Designing a minibinder against a TetR/AcrR family regulator

How does a small helical protein grip a surface crowded with positive charge? That is the problem posed by this site on a TetR/AcrR family transcriptional regulator from Achromobacter. Its arginines and lysines are long, flexible and comfortable in water, so a binder has to offer them something better than the solvent does.

The target sequence, which may be one domain of the protein, is: MTKETRRRDRIFLAAESLFALHGYNGVSIRDISKSADVNSALVQYYFGTKESLYRSIFEQRYRSVTDERLSRIELISPDKDKRAWTHALVQVWVAPSLLLTKKRGGARFIRLLAREYYDPESEQRGIIKEYFDPSARVFIGKLRQVFPQASNSDIAYAYQSMITLLLTLGVSARQAIRLSDGDAAKSLEQRVAYIVDFVAAGVFESLSGSR

The starting binder, 71 residues long, is: NDKILKKLKKELLKKAKKYAKDDSDDAIDNLEDEAYKIEDEYKEKHDIEQEDVDEIHEKVIKYYKKLKKEQ

Folding the sequences together gives this model.
């Protein structure tokens, strides 16, 4: 690995961690340069403005997840068992987040993403609309194939609900561990499997017309 | 896994002390290169999560910076 690549990665990871902890408005270029142990000119050289650095984090992290999701979802064939079909779709959308959490800084990115999703200023930055909505529309199209009679509103809320629960994968199981006296201290794979089962059941039930 | 993570942290803190005495501009780069190799070895040998390793790495870098300041 080159010294330049190491320094660029250090800046990226430092910025990601600080944004995840303090939010967009709570972090300066100076904070990032101090954390990465580089001067501010080098931060600006690699990433430009604070805004462009912030955007580059979402662009870079999401591209790897999106490519995996889109390749896997194309392999899922229609199934007359709508419960199994829904479960397969949810599985391929949730599972690539597991890969992200195995990469350096990946868990911090999930926290940053959750913070961006819930930030009142998110609409003005447009990051979710630009980077996340296009792939969301692909998944929504697949749900419409499974549930052709479901309303657009129901499908959109099912997707939003799934994303909300998926973001929980990166936040923590700390409360579940406390409430279960340690029993919920499961592997990441087991937690992902639980989330997939729970989400798929909820999506199926909400879209199958049983209300 | 607490024992494994404590052992990893202790090993990385030792490296931070070594590189804190290195006056070159490359000291932090060299620390991180060696730290990542050690972290990867631990992840290969043990069932530990990357998130916990990242937390340790951040604390080790903070310790390195503290030692650099005290010089």
């Amino acid at each position: 690995m080159t010294k330049e690549t190491r320094r660029r990665d250090r800046i990226f990871l430092a910025a990601e961690s600080l944004f995840a902890l303090h939010g967009y408005n709570g972090v300066s270029i100076r904070d990032i340069s101090k954390s990465a142990d580089v001067n501010s000119a080098l931060v600006q050289y690699y990433f430009g403005t604070k805004e462009s650095l912030y955007r580059s984090i979402f662009e870079q992290r999401y591209r790897s997840v999106t490519d995996e999701r889109l390749s896997r979802i194309e392999l899922i064939s229609p199934d007359k068992d709508k419960r199994a079909w829904t479960h397969a779709l949810v599985q391929v959308w949730v599972a690539p987040s597991l890969l992200l959490t195995k990469k350096r800084g990946g868990a911090r990115f999930i926290r940053l993403l959750a913070r961006e999703y819930y930030d009142p200023e998110s609409e003005q930055r447009g990051i979710i609309k630009e980077y996340f909505d296009p792939s969301a529309r692909v998944f929504i199209g697949k749900l419409r194939q499974v549930f052709p009679q479901a309303s657009n509103s129901d499908i959109a809320y099912a997707y939003q609900s799934m994303i909300t629960l998926l973001l929980t994968l990166g936040v923590s199981a700390r409360q579940a561990i406390r409430l279960s006296d340690g029993d919920a201290a499961k592997s990441l794979e087991q937690r992902v499997a639980y989330i997939v089962d729970f989400v798929a059941a909820g999506v199926f039930e909400s879209l199958s017309g049983s209300r | 896994n607490d024992k494994i993570l404590k052992k990893l942290k202790k090993e990385l803190l030792k490296k931070a002390k070594k590189y804190a005495k290195d006056d070159s501009d490359d000291a932090i780069d060299n620390l991180e290169d060696e730290a990542y190799k050690i972290e990867d070895e631990y992840k290969e040998k043990h069932d530990i999560e990357q998130e916990d390793v990242d937390e340790i790495h951040e604390k080790v870098i903070k310790y390195y910076k503290k030692l650099k300041k005290e010089q």

All structures and binding effects here come from computer prediction, and none from laboratory measurement.

The binder meets the target mainly with its second and third helices. The second faces the target's Lys3, Arg6, Arg7 and Arg10 and reaches Arg104 in a target loop. The third runs past that loop and the helix bearing Arg108 and Arg111, then approaches the target's Lys34 and Ser35. Each candidate carries one edit to the binder and is compared with the reference, the best design up to that point.

Does Ala35Met weaken the interaction between binder and target? No, the predicted interaction is essentially unaffected. Position 35 lies in the binder's second helix, and neither alanine nor the longer methionine makes a steady contact with the target. Nearby, the binder's Asp33 settles against the target's Arg6, while its Glu32 and Tyr36 lose close contact with Arg10 and Arg6 respectively. These shifts bring no apparent advantage, and the starting design remains the reference.

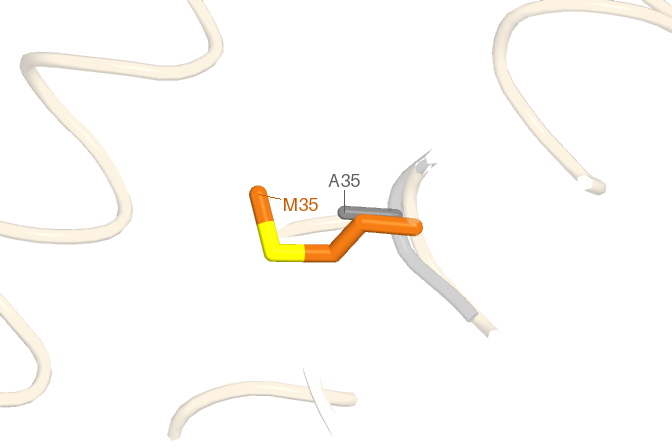
Ala35Met, with no target residue close enough to be drawn; close-ups show the old side chain in gray, the new one in orange and target residues in blue. Each close-up shows one of several predicted models, with close polar atoms joined by dashes; the text follows the consensus of the predictions, so the two can differ.

How does Glu51Asp rate as a modification? Beneficial, most likely, as predicted binding improves. In the binder's third helix, Glu51 rests against the target's Ala107 and forms a salt bridge, a pairing of opposite charges, with Arg111. Aspartate keeps both contacts and adds a salt bridge to Arg108. The binder's Glu58 also gains a hydrogen bond to the target's Ser17. Being one carbon shorter, aspartate seems to hold its charge where two arginines can share it. This candidate becomes the reference.

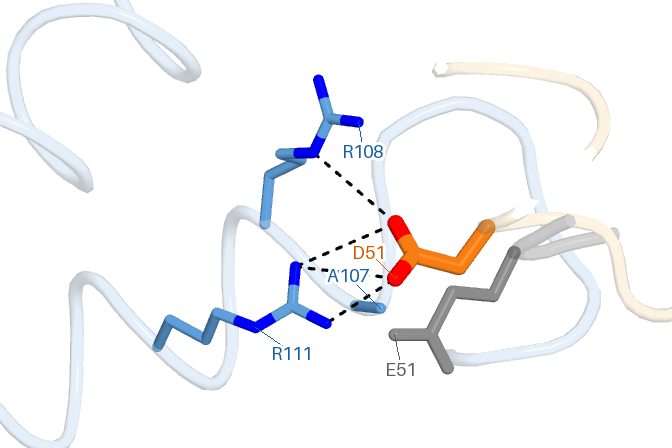
Glu51Asp with the target's Ala107, Arg108 and Arg111.

How does Gln50Met change binding to the target? It erodes predicted binding. Gln50, in the third helix, lies against the target's Lys102, Lys103 and Arg104, and methionine touches the same three. The binder even gains a backbone hydrogen bond from Tyr36 and a salt bridge from Glu39, both to Arg104, so the contacts do not explain the loss. Possibly a polar amide suits these charged surroundings better than a greasy side chain. Gln50 stays.

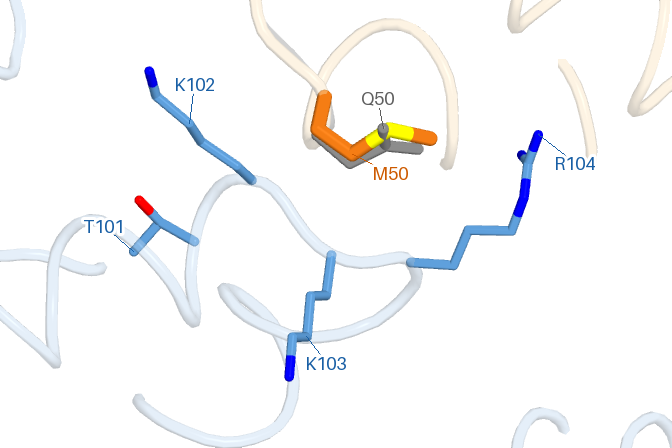
Gln50Met with the target's Thr101, Lys102, Lys103 and Arg104.

Does binding rise after Asp29Val? No, predicted binding falls sharply. Asp29, in the second helix, nestles against the target's Arg7 and forms salt bridges with both Arg7 and Arg10. With valine, the prediction finds no reliable placement for the binder, so its new contacts cannot be described. Valine has no charge to offer either arginine, and its branched shape is less suited to a helix. The aspartate is probably an anchor, and it is kept.

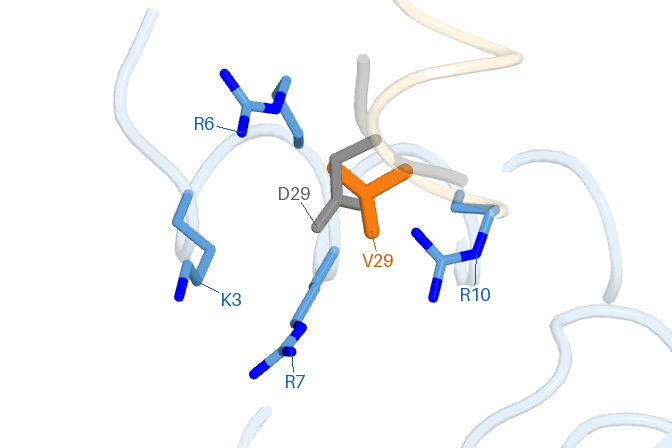
Asp29Val with the target's Lys3, Arg6, Arg7 and Arg10.

Is Asp33Thr an upgrade over the reference? No, it is a predicted downgrade. One helical turn beyond position 29, the binder's Asp33 forms a salt bridge with the target's Arg6. Threonine still reaches that arginine, but through a hydrogen bond alone. A neutral hydroxyl appears to be an incomplete substitute for a negative charge here, and the reference stands.

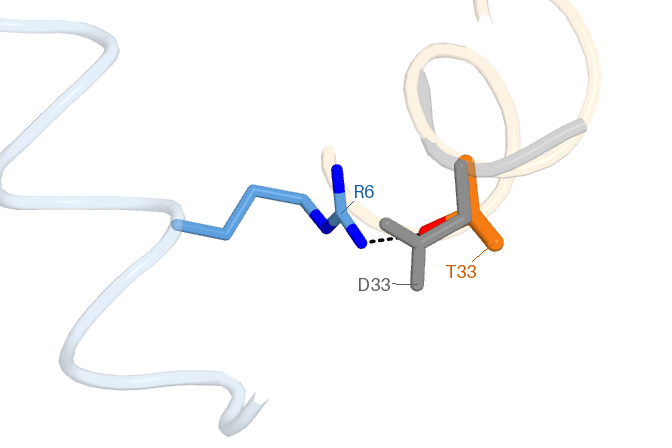
Asp33Thr with the target's Arg6.

Might the Lys65Gln candidate be expected to bind more poorly? No, it is expected to bind far better. Lys65, late in the third helix, donates hydrogen bonds to the backbone of the target's Lys34 and Ser35 and leans on Asp37. Glutamine keeps the bond to Lys34 and the contact with Asp37, and trades the Ser35 bond for one to Asp37. Meanwhile the binder's Ile28 loses touch with Asp37.

The size of the gain is not obvious from so modest an exchange. The amide may fit these two partners more neatly, while sparing the binder a positive charge near a largely positive surface. The reference now carries Glu51Asp/Lys65Gln.

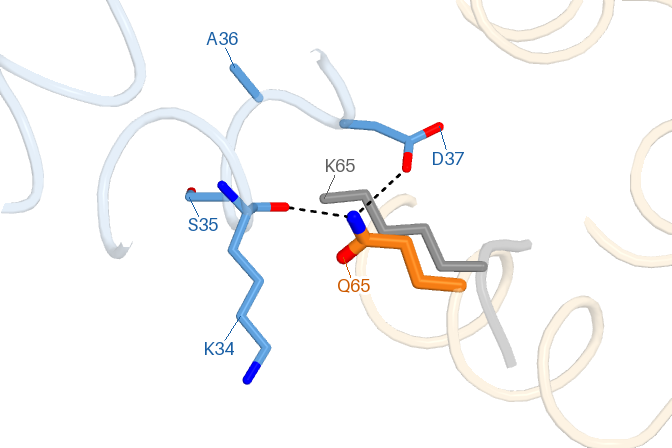
Lys65Gln with the target's Lys34, Ser35, Ala36 and Asp37.

Does Asp40Tyr weaken the interaction? Yes, it weakens the predicted interaction. Asp40, in the second helix, forms a salt bridge with the target's Arg104, whereas tyrosine finds no lasting partner. An aromatic ring can stack on an arginine, but this one does not. The binder's Lys43 also ceases to sit near Arg104, yet relief from that like-charge pairing apparently cannot repay the lost bridge. Asp40 is retained.

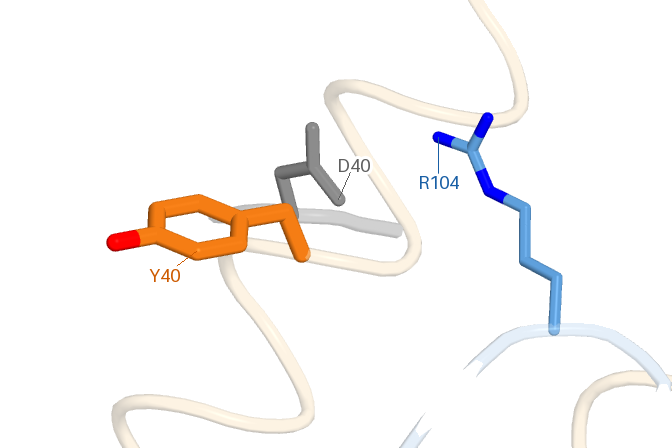
Asp40Tyr with the target's Arg104.

How should Glu49Leu be rated? Neutral, most likely, with predicted binding about the same. Glu49 sits in the loop between the binder's second and third helices and only grazes the target's Leu188 and Arg191. Leucine makes a firmer contact with Leu188. Two nonpolar side chains are natural partners, but this patch at the rim may bury too little surface to matter. The edit is not carried forward.

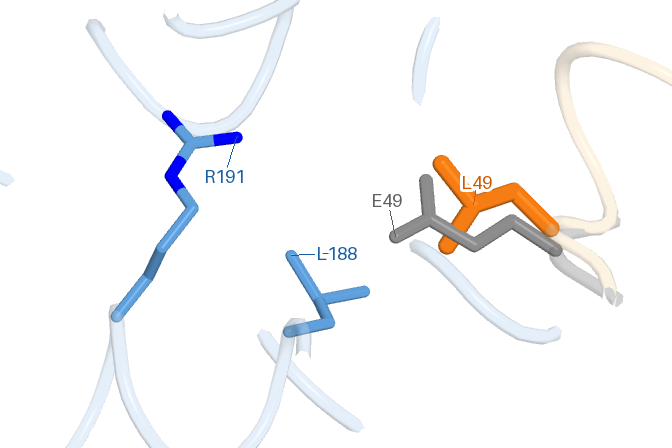
Glu49Leu with the target's Leu188 and Arg191.

What does Lys14Ala do to binding? It leaves predicted binding as it is. Position 14 belongs to the binder's first helix, and neither residue engages the target consistently. Removing a positive charge might seem useful against a positive site, but this one is presumably too remote to count. The reference is unchanged.

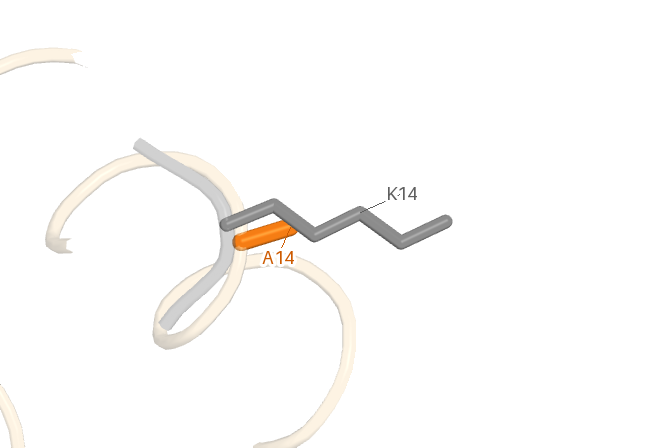
Lys14Ala, with no target residue close enough to be drawn.

Does binding rise after Lys7Glu? No, it stays flat in the prediction. This first-helix position has no stable target contact with either charge. The binder's Ile28 regains its contact with the target's Asp37, to no evident benefit. Even a full charge reversal seems to achieve little without a partner nearby, and Lys7 remains.

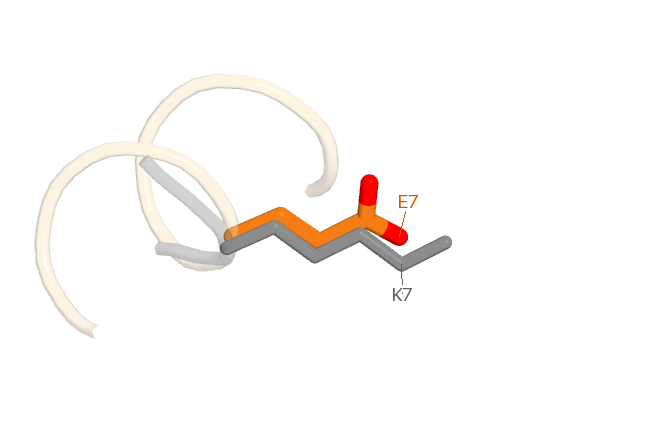
Lys7Glu, with no target residue close enough to be drawn.

Is Glu55Tyr an upgrade over the reference? No, it is predicted to be a sideways move. Glu55, in the third helix, only brushes the target's Arg108, and tyrosine does the same. That arginine already pairs with the binder's Asp51 and Glu58, which may be why the charge at 55 is dispensable. The edit is set aside.

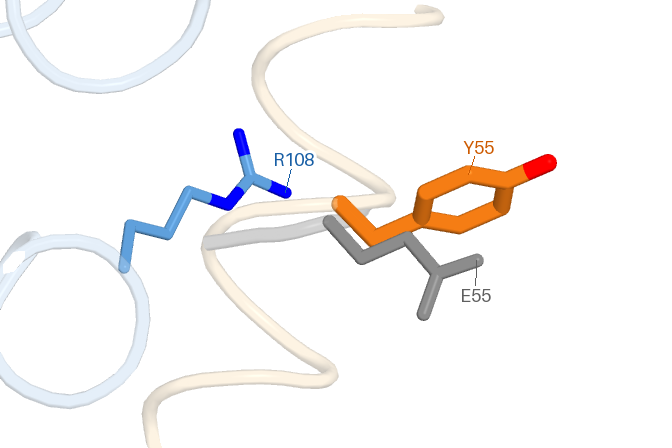
Glu55Tyr with the target's Arg108.

Might the Asp54Glu candidate be expected to bind more poorly? Yes, much poorer binding is expected. Asp54, in the third helix, presses against the target's Arg104 and accepts a hydrogen bond from the backbone of Gly105. Glutamate preserves both contacts, and the binder's Lys43 no longer lies close to Arg104, so the contacts leave the drop unexplained. A backbone partner has little freedom to move, however, and the extra carbon may strain the fit against this loop. Asp54 stays.

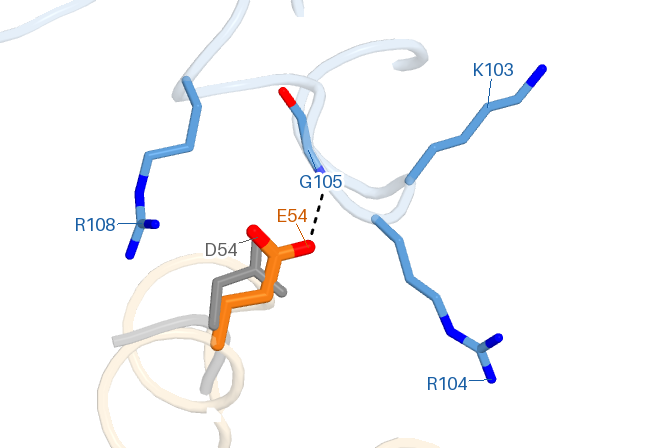
Asp54Glu with the target's Lys103, Arg104, Gly105 and Arg108.

Does Gln65Glu weaken the interaction? Yes, the predicted interaction is far weaker. Glutamate has nearly the shape of glutamine but cannot donate hydrogen bonds in its charged form. It loses the bonds to the target's Lys34 backbone and Asp37, and puts a negative charge beside that aspartate. Farther away, the binder's Asp26 loses its salt bridge to the target's Arg7, and Asp29 no longer lies snugly against it.

Taken together, the three residues tried here suggest that position 65 needs a hydrogen bond donor, preferably a neutral one. Gln65 is kept.

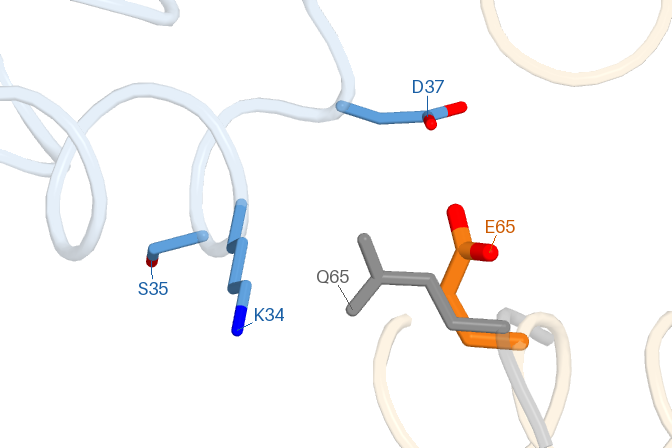
Gln65Glu with the target's Lys34, Ser35 and Asp37.

How does Tyr36Trp rate? Harmful, most likely, since predicted binding declines. Tyr36, in the second helix, lies against the target's Arg104. Tryptophan keeps that contact and also reaches the target's Met1, while the binder's Asp29 gains a backbone hydrogen bond with Arg6. Added contacts cannot account for a loss; perhaps the larger ring fits less comfortably, or the tyrosine hydroxyl is missed. The reference keeps Tyr36.

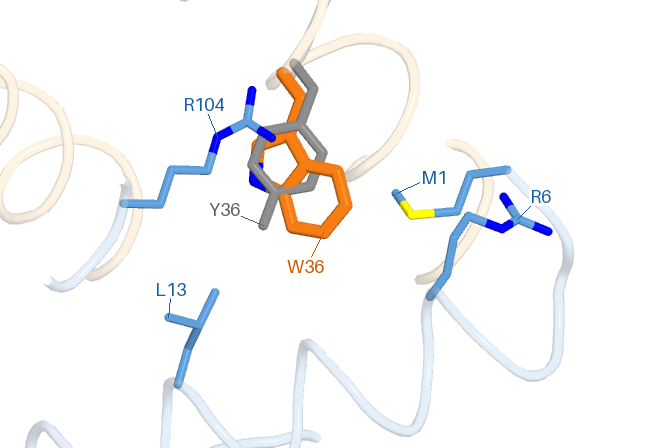
Tyr36Trp with the target's Met1, Arg6, Leu13 and Arg104.

How does Glu49Phe change binding? It leaves predicted binding much as it was. Where the loop glutamate skims the target's Leu188 and Arg191, phenylalanine settles on Leu188, just as leucine does. Two different nonpolar residues reach the same partner without a clear gain, suggesting that this edge contributes little. Glu49 remains.

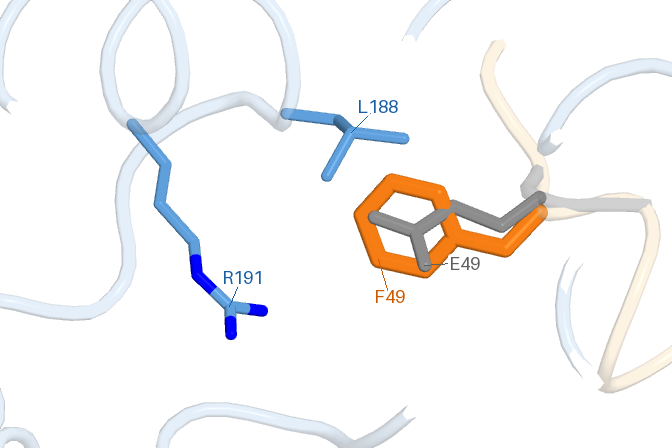
Glu49Phe with the target's Leu188 and Arg191.

The best design overall carries Glu51Asp/Lys65Gln. It is predicted to bind far better than the starting design, and its interface is modelled with confidence.

Its sequence is: NDKILKKLKKELLKKAKKYAKDDSDDAIDNLEDEAYKIEDEYKEKHDIEQDDVDEIHEKVIKYYQKLKKEQ

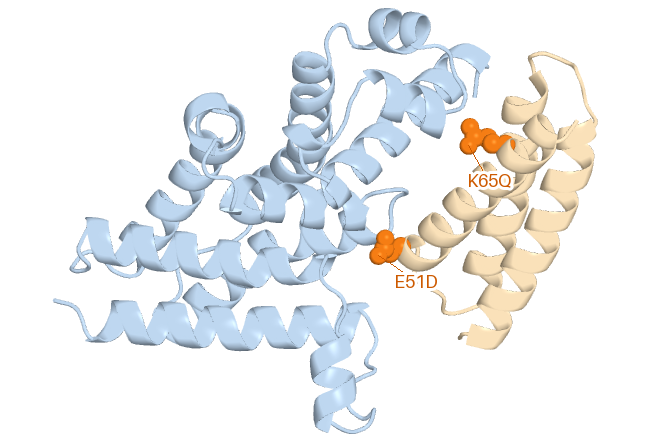
The whole final complex, with the target in pale blue, the binder in pale orange and the side chains that differ from the start as orange spheres.

What, then, does this target want? The predictions favor negative charges placed directly against its arginines: the binder's Asp29 with Arg7 and Arg10, Asp33 with Arg6, Asp40 with Arg104, and Asp51 with Arg108 and Arg111. The binder's Asp26, Glu32 and Glu58 also form salt bridges, though no candidate tests them. Length matters as well as charge, with aspartate preferred to glutamate at both 51 and 54. Against the target loop, the predictions favor glutamine over methionine at binder position 50 and tyrosine over tryptophan at 36. At 65, facing the target's Lys34 backbone and Asp37, they favor a neutral amide that can donate hydrogen bonds.

The predictions argue against neutralizing the aspartates at 29, 33 and 40, lengthening Asp54, or placing an acid beside the target's Asp37. The edits tried at binder positions 7, 14, 35, 49 and 55, outside the interface or on its rim, make little predicted difference.